The target was the putative gamma-glutamylcyclotransferase CG2811 from Cecidomyiini.

Target sequence, possibly a single domain: MLHTEMFLIFVYGTLKINQPNHYLMLDPANGASRFIRNGTTDDKYPMVMGTRYNIPFLVDLKDVGLNINGEIYEVDEQMLARLDEFEGHPHYYLRKQIAVKSDDGKQYLCWTYLLTKYPEDFLKDRVFLASYENNAEFPYIKPSDRPSNGPKPSEDLDYRP

Starting minibinder: QEALDDSGLSPAQREQFRNTLESLRRIAREEGASSERAQRIMKYLELQYGDNPSVRRILEALQ

Structure prediction before any mutation:
Amino acid sequence: MLHTEMFLIFVYGTLKINQPNHYLMLDPANGASRFIRNGTTDDKYPMVMGTRYNIPFLVDLKDVGLNINGEIYEVDEQMLARLDEFEGHPHYYLRKQIAVKSDDGKQYLCWTYLLTKYPEDFLKDRVFLASYENNAEFPYIKPSDRPSNGPKPSEDLDYRP
Amino acid sequence: QEALDDSGLSPAQREQFRNTLESLRRIAREEGASSERAQRIMKYLELQYGDNPSVRRILEALQ
């Protein structure tokens, strides 16, 4: 008990409940995960849909965009490592701690995955979102459904529909 | 509510611009217009809106 470290994670995208990758949070083979509460970021960030795979990106440009809605989880070290692998931290996303206010008014310092490397014009003419939800018109394309020799998400940030 | 009504921006674009400008004004007041935070927001605004004459006029007035 005293030697088990737990981490607070804020998820805003495909890992949220009822979203395409939530199963990763539920699989005990990945480690422990416990839902705490819904929350909203204290600071504004751009959240945009990007790539041909319809991926929600939370962009590391504080003070631009909106306060972002999401979910706060408590995870163990094994689950954190699995999520790092899934998100490609630190090479693709960078995990950083940010301030989150839960829907009951409590403040949390949560790890979350931010896009820190992107083209200078990445945000130009993109719609800023406060909340992500997968939808049939622009469905999230999971890794197993992507062409094996197609661009990785990190190589497709310039994509425009 | 400057001269945005005739800018050619959509209602959503105008709202996004106003929100960002409000953040810029607050940060410039609190930390200075030359602060790294204020300059980062200004760079975003110029990249997003710099081709719009009405917006560029507003941004130049803040310099």

All structures and effects on binding described here were computed, and none was tested experimentally.

## Mutant 1: I27F/Y44F/Q48E/D51E

With I27F/Y44F/Q48E/D51E, predicted binding went down relative to the starting design. In binder helix 3, F44 kept the tyrosine's hydrophobic contacts, but E48 put a negative charge beside target D125. F27 only grazed target D63, and E51 made no steady contact. Binder Q16 also lost target F128, and binder R37 lost its salt bridge to target D63. Charge repulsion may have contributed, but no edit was isolated, and none was kept.

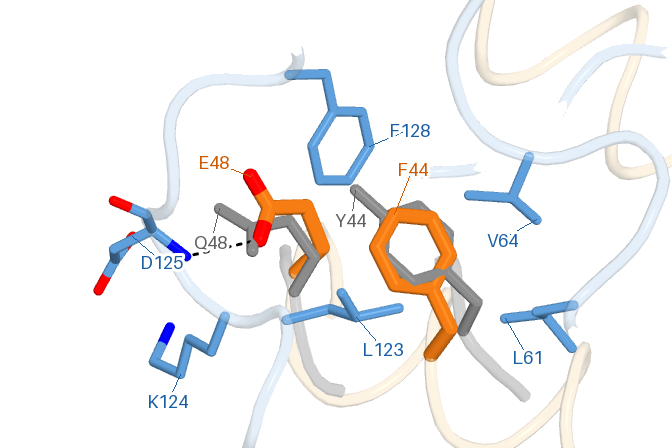
Y44F and Q48E near target L61, V64, L123, K124, D125 and F128, with old side chains gray, new ones orange and target residues blue. Here and below, any dashes link polar atoms that lie close in one sampled model; the discussion ignores those that don't recur across predictions.

## Mutant 2: L47I

The L47I mutant was predicted to be an equivalent binder and was not kept. Leucine in helix 3 had rested against target E120; isoleucine also reached target D121 and made a backbone hydrogen bond to target K124. Elsewhere, binder R40 gained a hydrogen bond while Q16 lost one, so the changes may have offset each other.

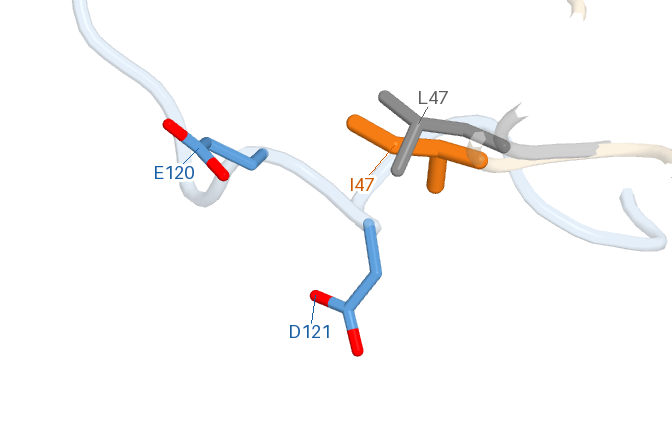
L47I beside target E120 and D121.

## Mutant 3: Q16F/R40W/K43N/L47N

Q16F/R40W/K43N/L47N made the binder's predicted hold on the target far looser. The original residues had contacted target F128, L61 and E120. The mutant could not be placed reliably, so its contacts were unknown and no single edit could be blamed. The starting design remained the running best.

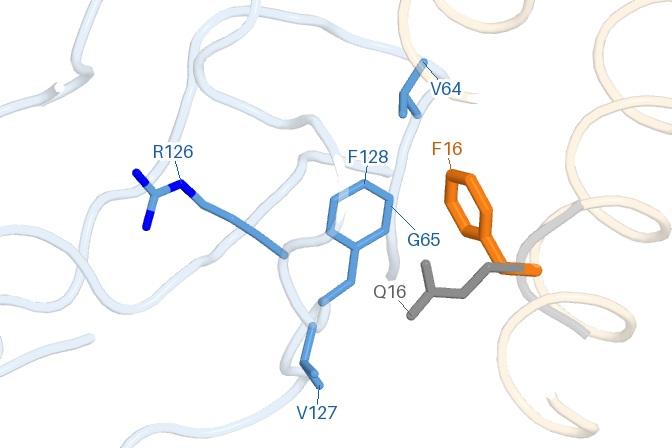
Q16F, with the mutant laid onto the earlier design's pose, near target V64, G65, R126, V127 and F128.

## Mutant 4: S23T

S23T was likely neutral for predicted binding, relative to the running best. Serine in helix 2 had brushed target K44 and D63, and threonine, a methyl group larger, packed against the latter. Binder Q48 meanwhile traded its hydrogen bonding with target D125 for the backbone of target K124. The edit was dropped.

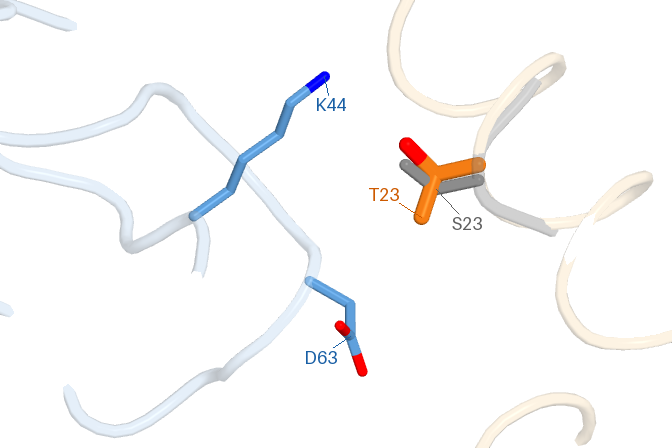
S23T next to target K44 and D63.

## Mutant 5: R40Y

Predicted binding fell with R40Y, and the edit was discarded. Arginine in helix 3 had lain against target L61, whereas the mutant had no dependable pose. A rigid aromatic ring may fit here less easily than a flexible chain, though there were no contacts to confirm this.

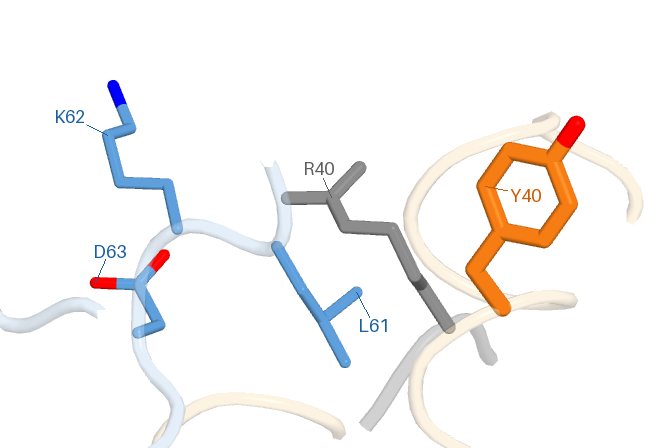
R40Y with target L61, K62 and D63.

## Mutant 6: R57A

For R57A, the computed verdict was an equivalent binder. Neither arginine nor alanine at this helix 4 position made steady contact with the target, which probably explains why the charge was dispensable. The running best stayed unchanged.

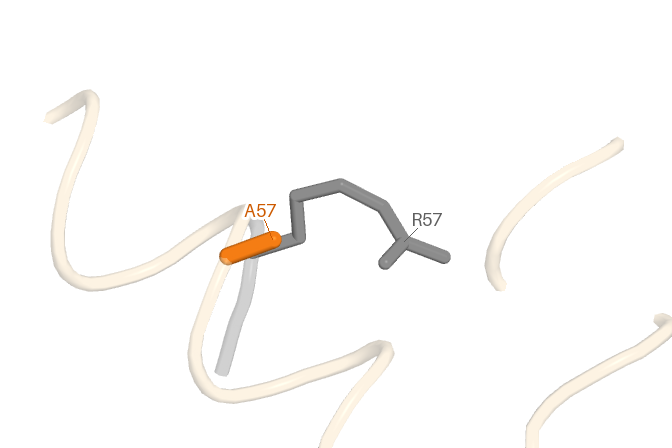
R57A, with no target residue close enough to draw.

## Mutant 7: L47T

L47T left the modelled hold neither tighter nor looser and was not adopted. Threonine preserved the packing against target E120 and added a hydrogen bond to it. Target D125 gained a hydrogen bond from binder Q13 but lost one from binder Q48. A small polar side chain seemed to suit this acidic spot about as well as leucine.

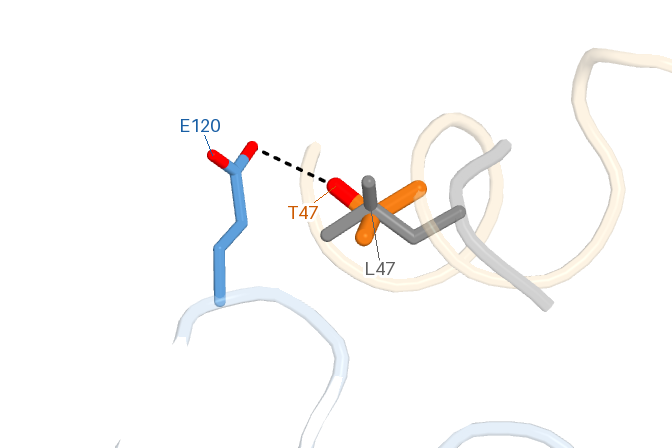
L47T against target E120.

## Mutant 8: R37F

Relative to the running best, R37F was predicted to be detrimental and was rejected. Arginine in helix 3 had formed a salt bridge with target D63, despite the like charge of target K62 nearby. Phenylalanine packed against target L61 and K62 instead, and binder Q16 and Q48 lost hydrogen bonds. The new nonpolar contact apparently could not replace the charge pair and those bonds.

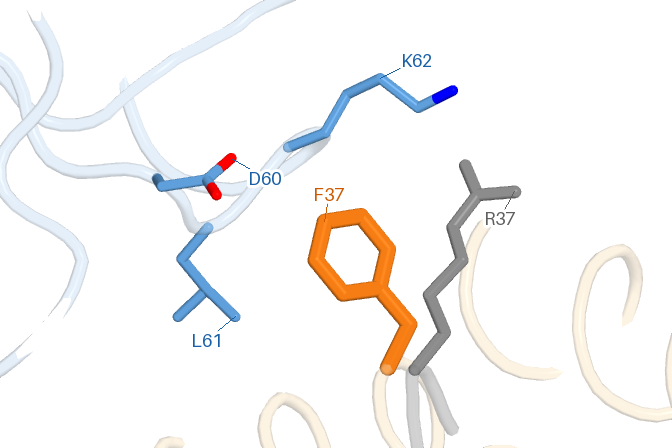
R37F, with the old binder laid onto the new pose, near target D60, L61 and K62.

## Mutant 9: Y44V

With Y44V, modelled binding went down, so tyrosine stayed. Its ring had spanned a hydrophobic patch formed by target L61, V64, L123 and F128, of which valine reached only L61 and V64. The shorter side chain was probably too small to bridge these target loops.

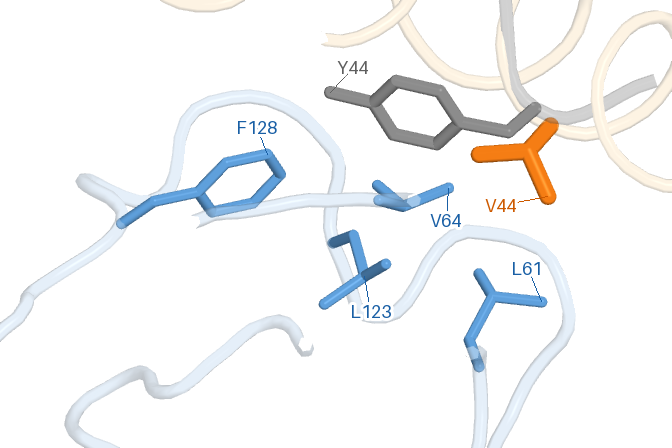
Y44V among target L61, V64, L123 and F128.

## Mutant 10: I41V

The I41V mutant was predicted to be an improved binder and became the running best. Isoleucine in helix 3 had pressed against target D63, while valine only skimmed target K62, D63 and V64. Less nonpolar bulk beside a carboxylate may have eased the fit, but no new interaction accounted for the gain.

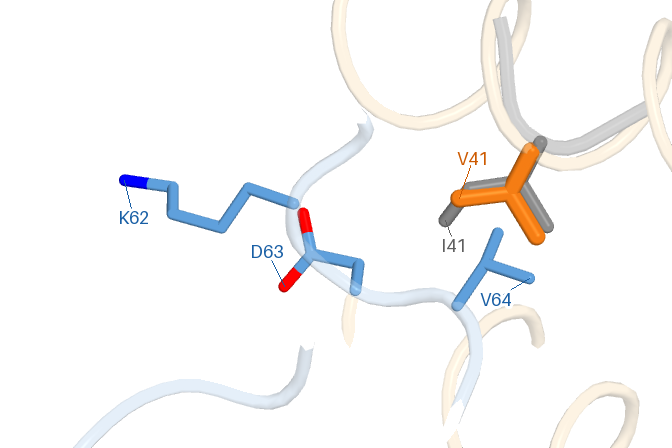
I41V beside target K62, D63 and V64.

## Mutant 11: Q48A

Q48A tightened the predicted hold and was carried forward with I41V. Glutamine had packed against target K124 and hydrogen-bonded with it and target D125; alanine made only glancing contact with K124. Binder L47 also lost a backbone hydrogen bond to that lysine, while binder Q13 gained a hydrogen bond to target D125. Glutamine's bonds may not have repaid the cost of ordering it and stripping away its water.

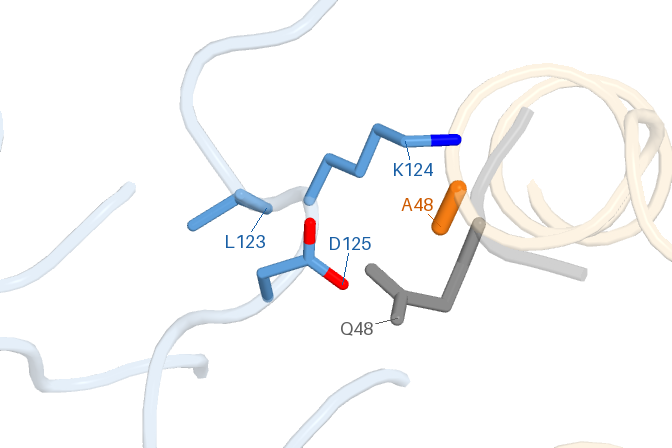
Q48A near target L123, K124 and D125.

## Mutant 12: A28I

A28I was expected to be neutral relative to the running best, now I41V/Q48A. This helix 2 position had no lasting target contact before or after, so the added bulk presumably found nothing there to pack against. It was not kept.

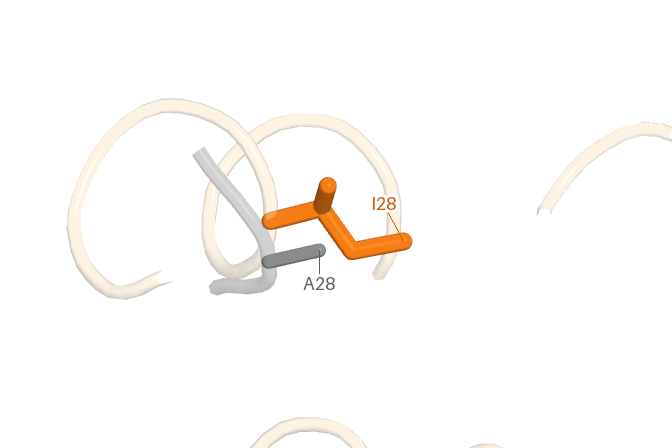
A28I, with no target residue within drawing range.

## Mutant 13: I58R

Predicted binding stayed put with I58R. The edit exchanged a hydrophobic residue in helix 4 for a charged one, but neither engaged the target steadily. Isoleucine was retained.

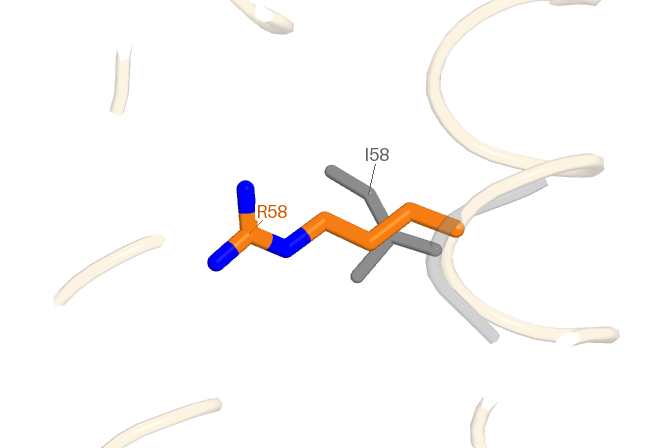
I58R, with no target residue near enough to show.

## Mutant 14: K43L

The computed verdict on K43L was an equivalent binder, and lysine stayed. Lysine in helix 3 had formed a salt bridge with target E120, whereas leucine found no steady partner. That pair apparently contributed little, as is common when water competes for both charges.

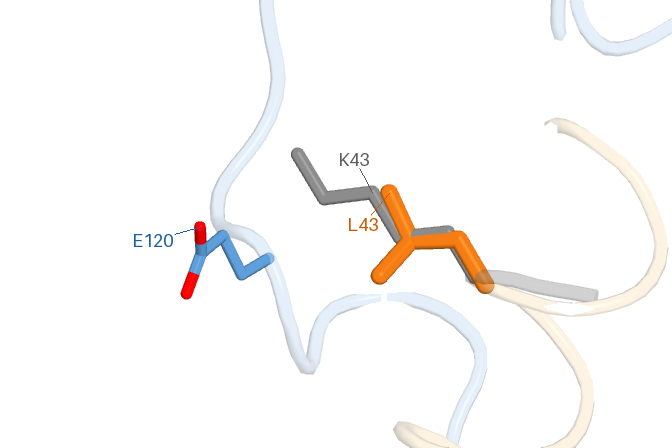
K43L near target E120.

## Mutant 15: R40A

After R40A, the predicted hold was neither tighter nor looser. Alanine scarcely reached target L61, where arginine had packed, so that contact seemed dispensable. This suggested that R40Y had suffered from adding a ring more than from losing arginine. The running best was unchanged.

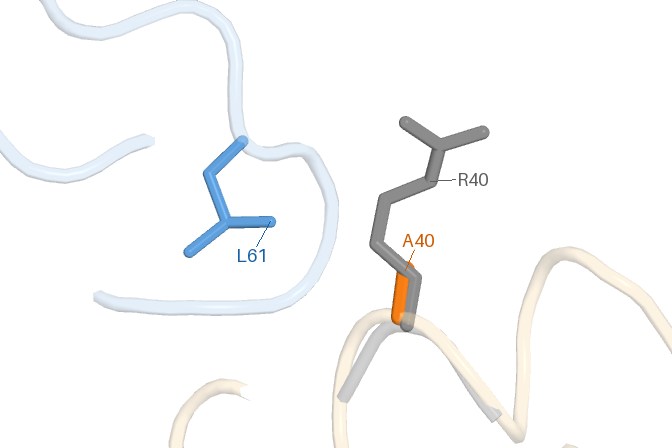
R40A beside target L61.

## Mutant 16: D6R/P11A/E22A/L47I

D6R/P11A/E22A/L47I was predicted to be beneficial, and all four edits joined the running best. I47 extended leucine's packing from target E120 to D121 as well, while binder positions 6, 11 and 22 made no steady target contact before or after. Replacing proline may have steadied helix 2, and a more positive binder may suit this acid-rich site. No edit could be credited individually, and L47I alone had been neutral in the starting design.

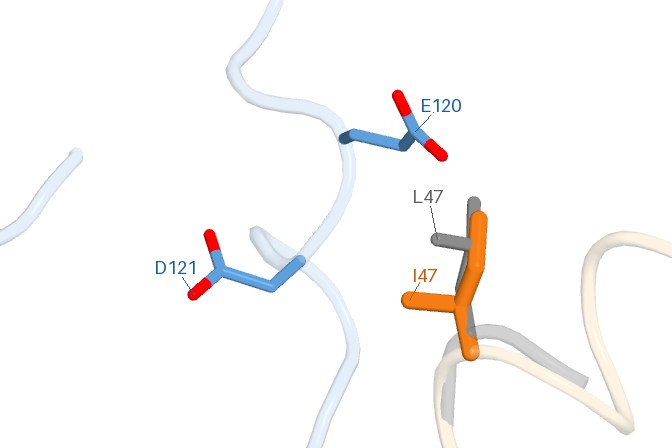
L47I against target E120 and D121.

## Mutant 17: R40K

With R40K, computed binding held level, and the edit was left out. Lysine preserved the positive charge but touched target L61 more lightly than arginine had. As with alanine, close packing here appeared unnecessary.

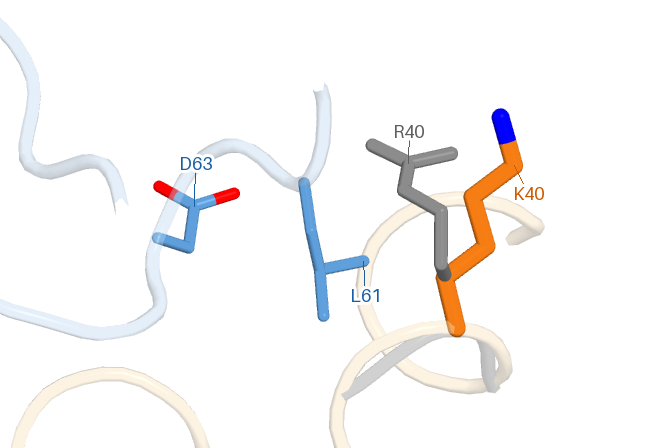
R40K near target L61 and D63.

## Mutant 18: K43R

K43R gave an equivalent binder in the predictions and was not adopted. In the running best, lysine only just reached target E120, and the longer arginine restored the salt bridge. Together with K43L, this suggested that neither making nor breaking that pair mattered much.

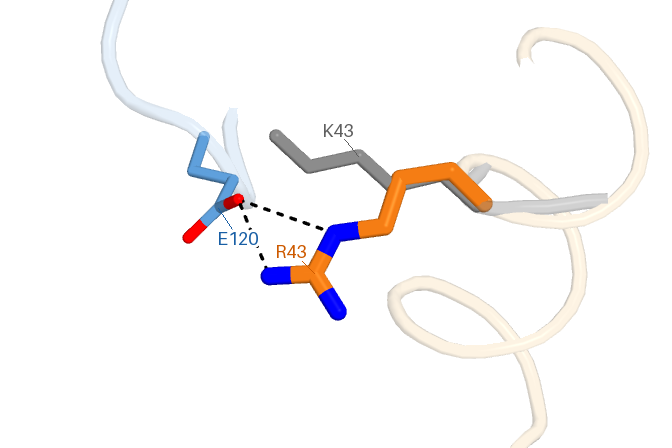
K43R next to target E120.

## Mutant 19: R26H

R26H neither tightened nor loosened the predicted hold. Arginine in helix 2 had made marginal contact with target D63; histidine lost it, while binder S23 gained a hydrogen bond to target K44. Both shifts appeared minor, and the edit was not kept.

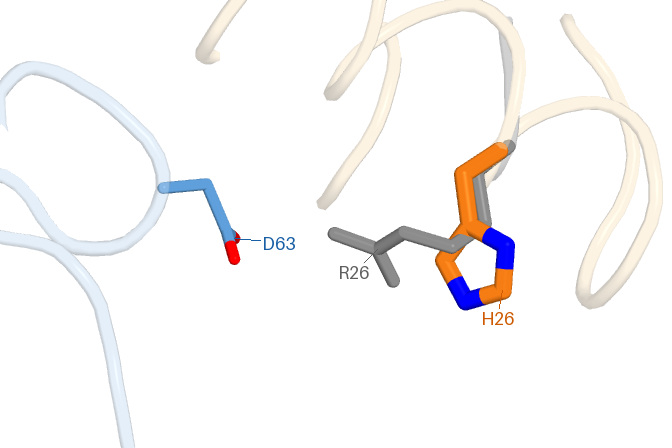
R26H near target D63.

## The overall best design

The overall best was mutant 16, which carried D6R/P11A/E22A/I41V/L47I/Q48A relative to the start. It was predicted to bind far better than the starting design, with a confidently modelled interface.

Final sequence: QEALDRSGLSAAQREQFRNTLASLRRIAREEGASSERAQRVMKYLEIAYGDNPSVRRILEALQ

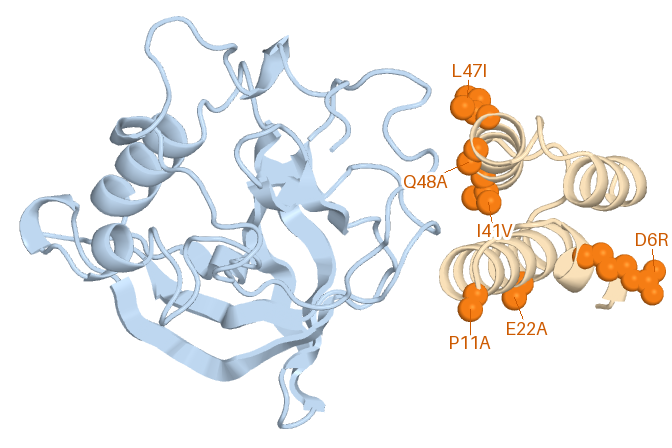
The whole final complex, with the target pale blue, the binder pale orange and side chains that differ from the start as orange spheres.

## What the predictions favored

The predictions favored a binder that laid helix 3 across the target's loops, with a large aromatic at binder position 44 covering target L61, V64, L123 and F128, and arginine at binder position 37 pairing with target D63. Smaller side chains were preferred at binder positions 41 (valine) and 48 (alanine). Binder position 47, facing target E120, accepted leucine, isoleucine or threonine.

Around these, the final model had binder Q13 bonded to target D125, binder Q16 to the backbone of target R126 and F128, binder I27 against target D63, and binder D51 paired with target K124. None of these binder residues was edited alone, so their importance remained uncertain.

The predictions argued against shrinking binder Y44 to valine, exchanging binder R37 for phenylalanine, or putting an aromatic ring at binder position 40, where arginine, lysine and alanine all served. An acid at binder position 48, beside target D125, was also suspect, though seen only in combination. Extra polar contacts did not by themselves improve predicted binding.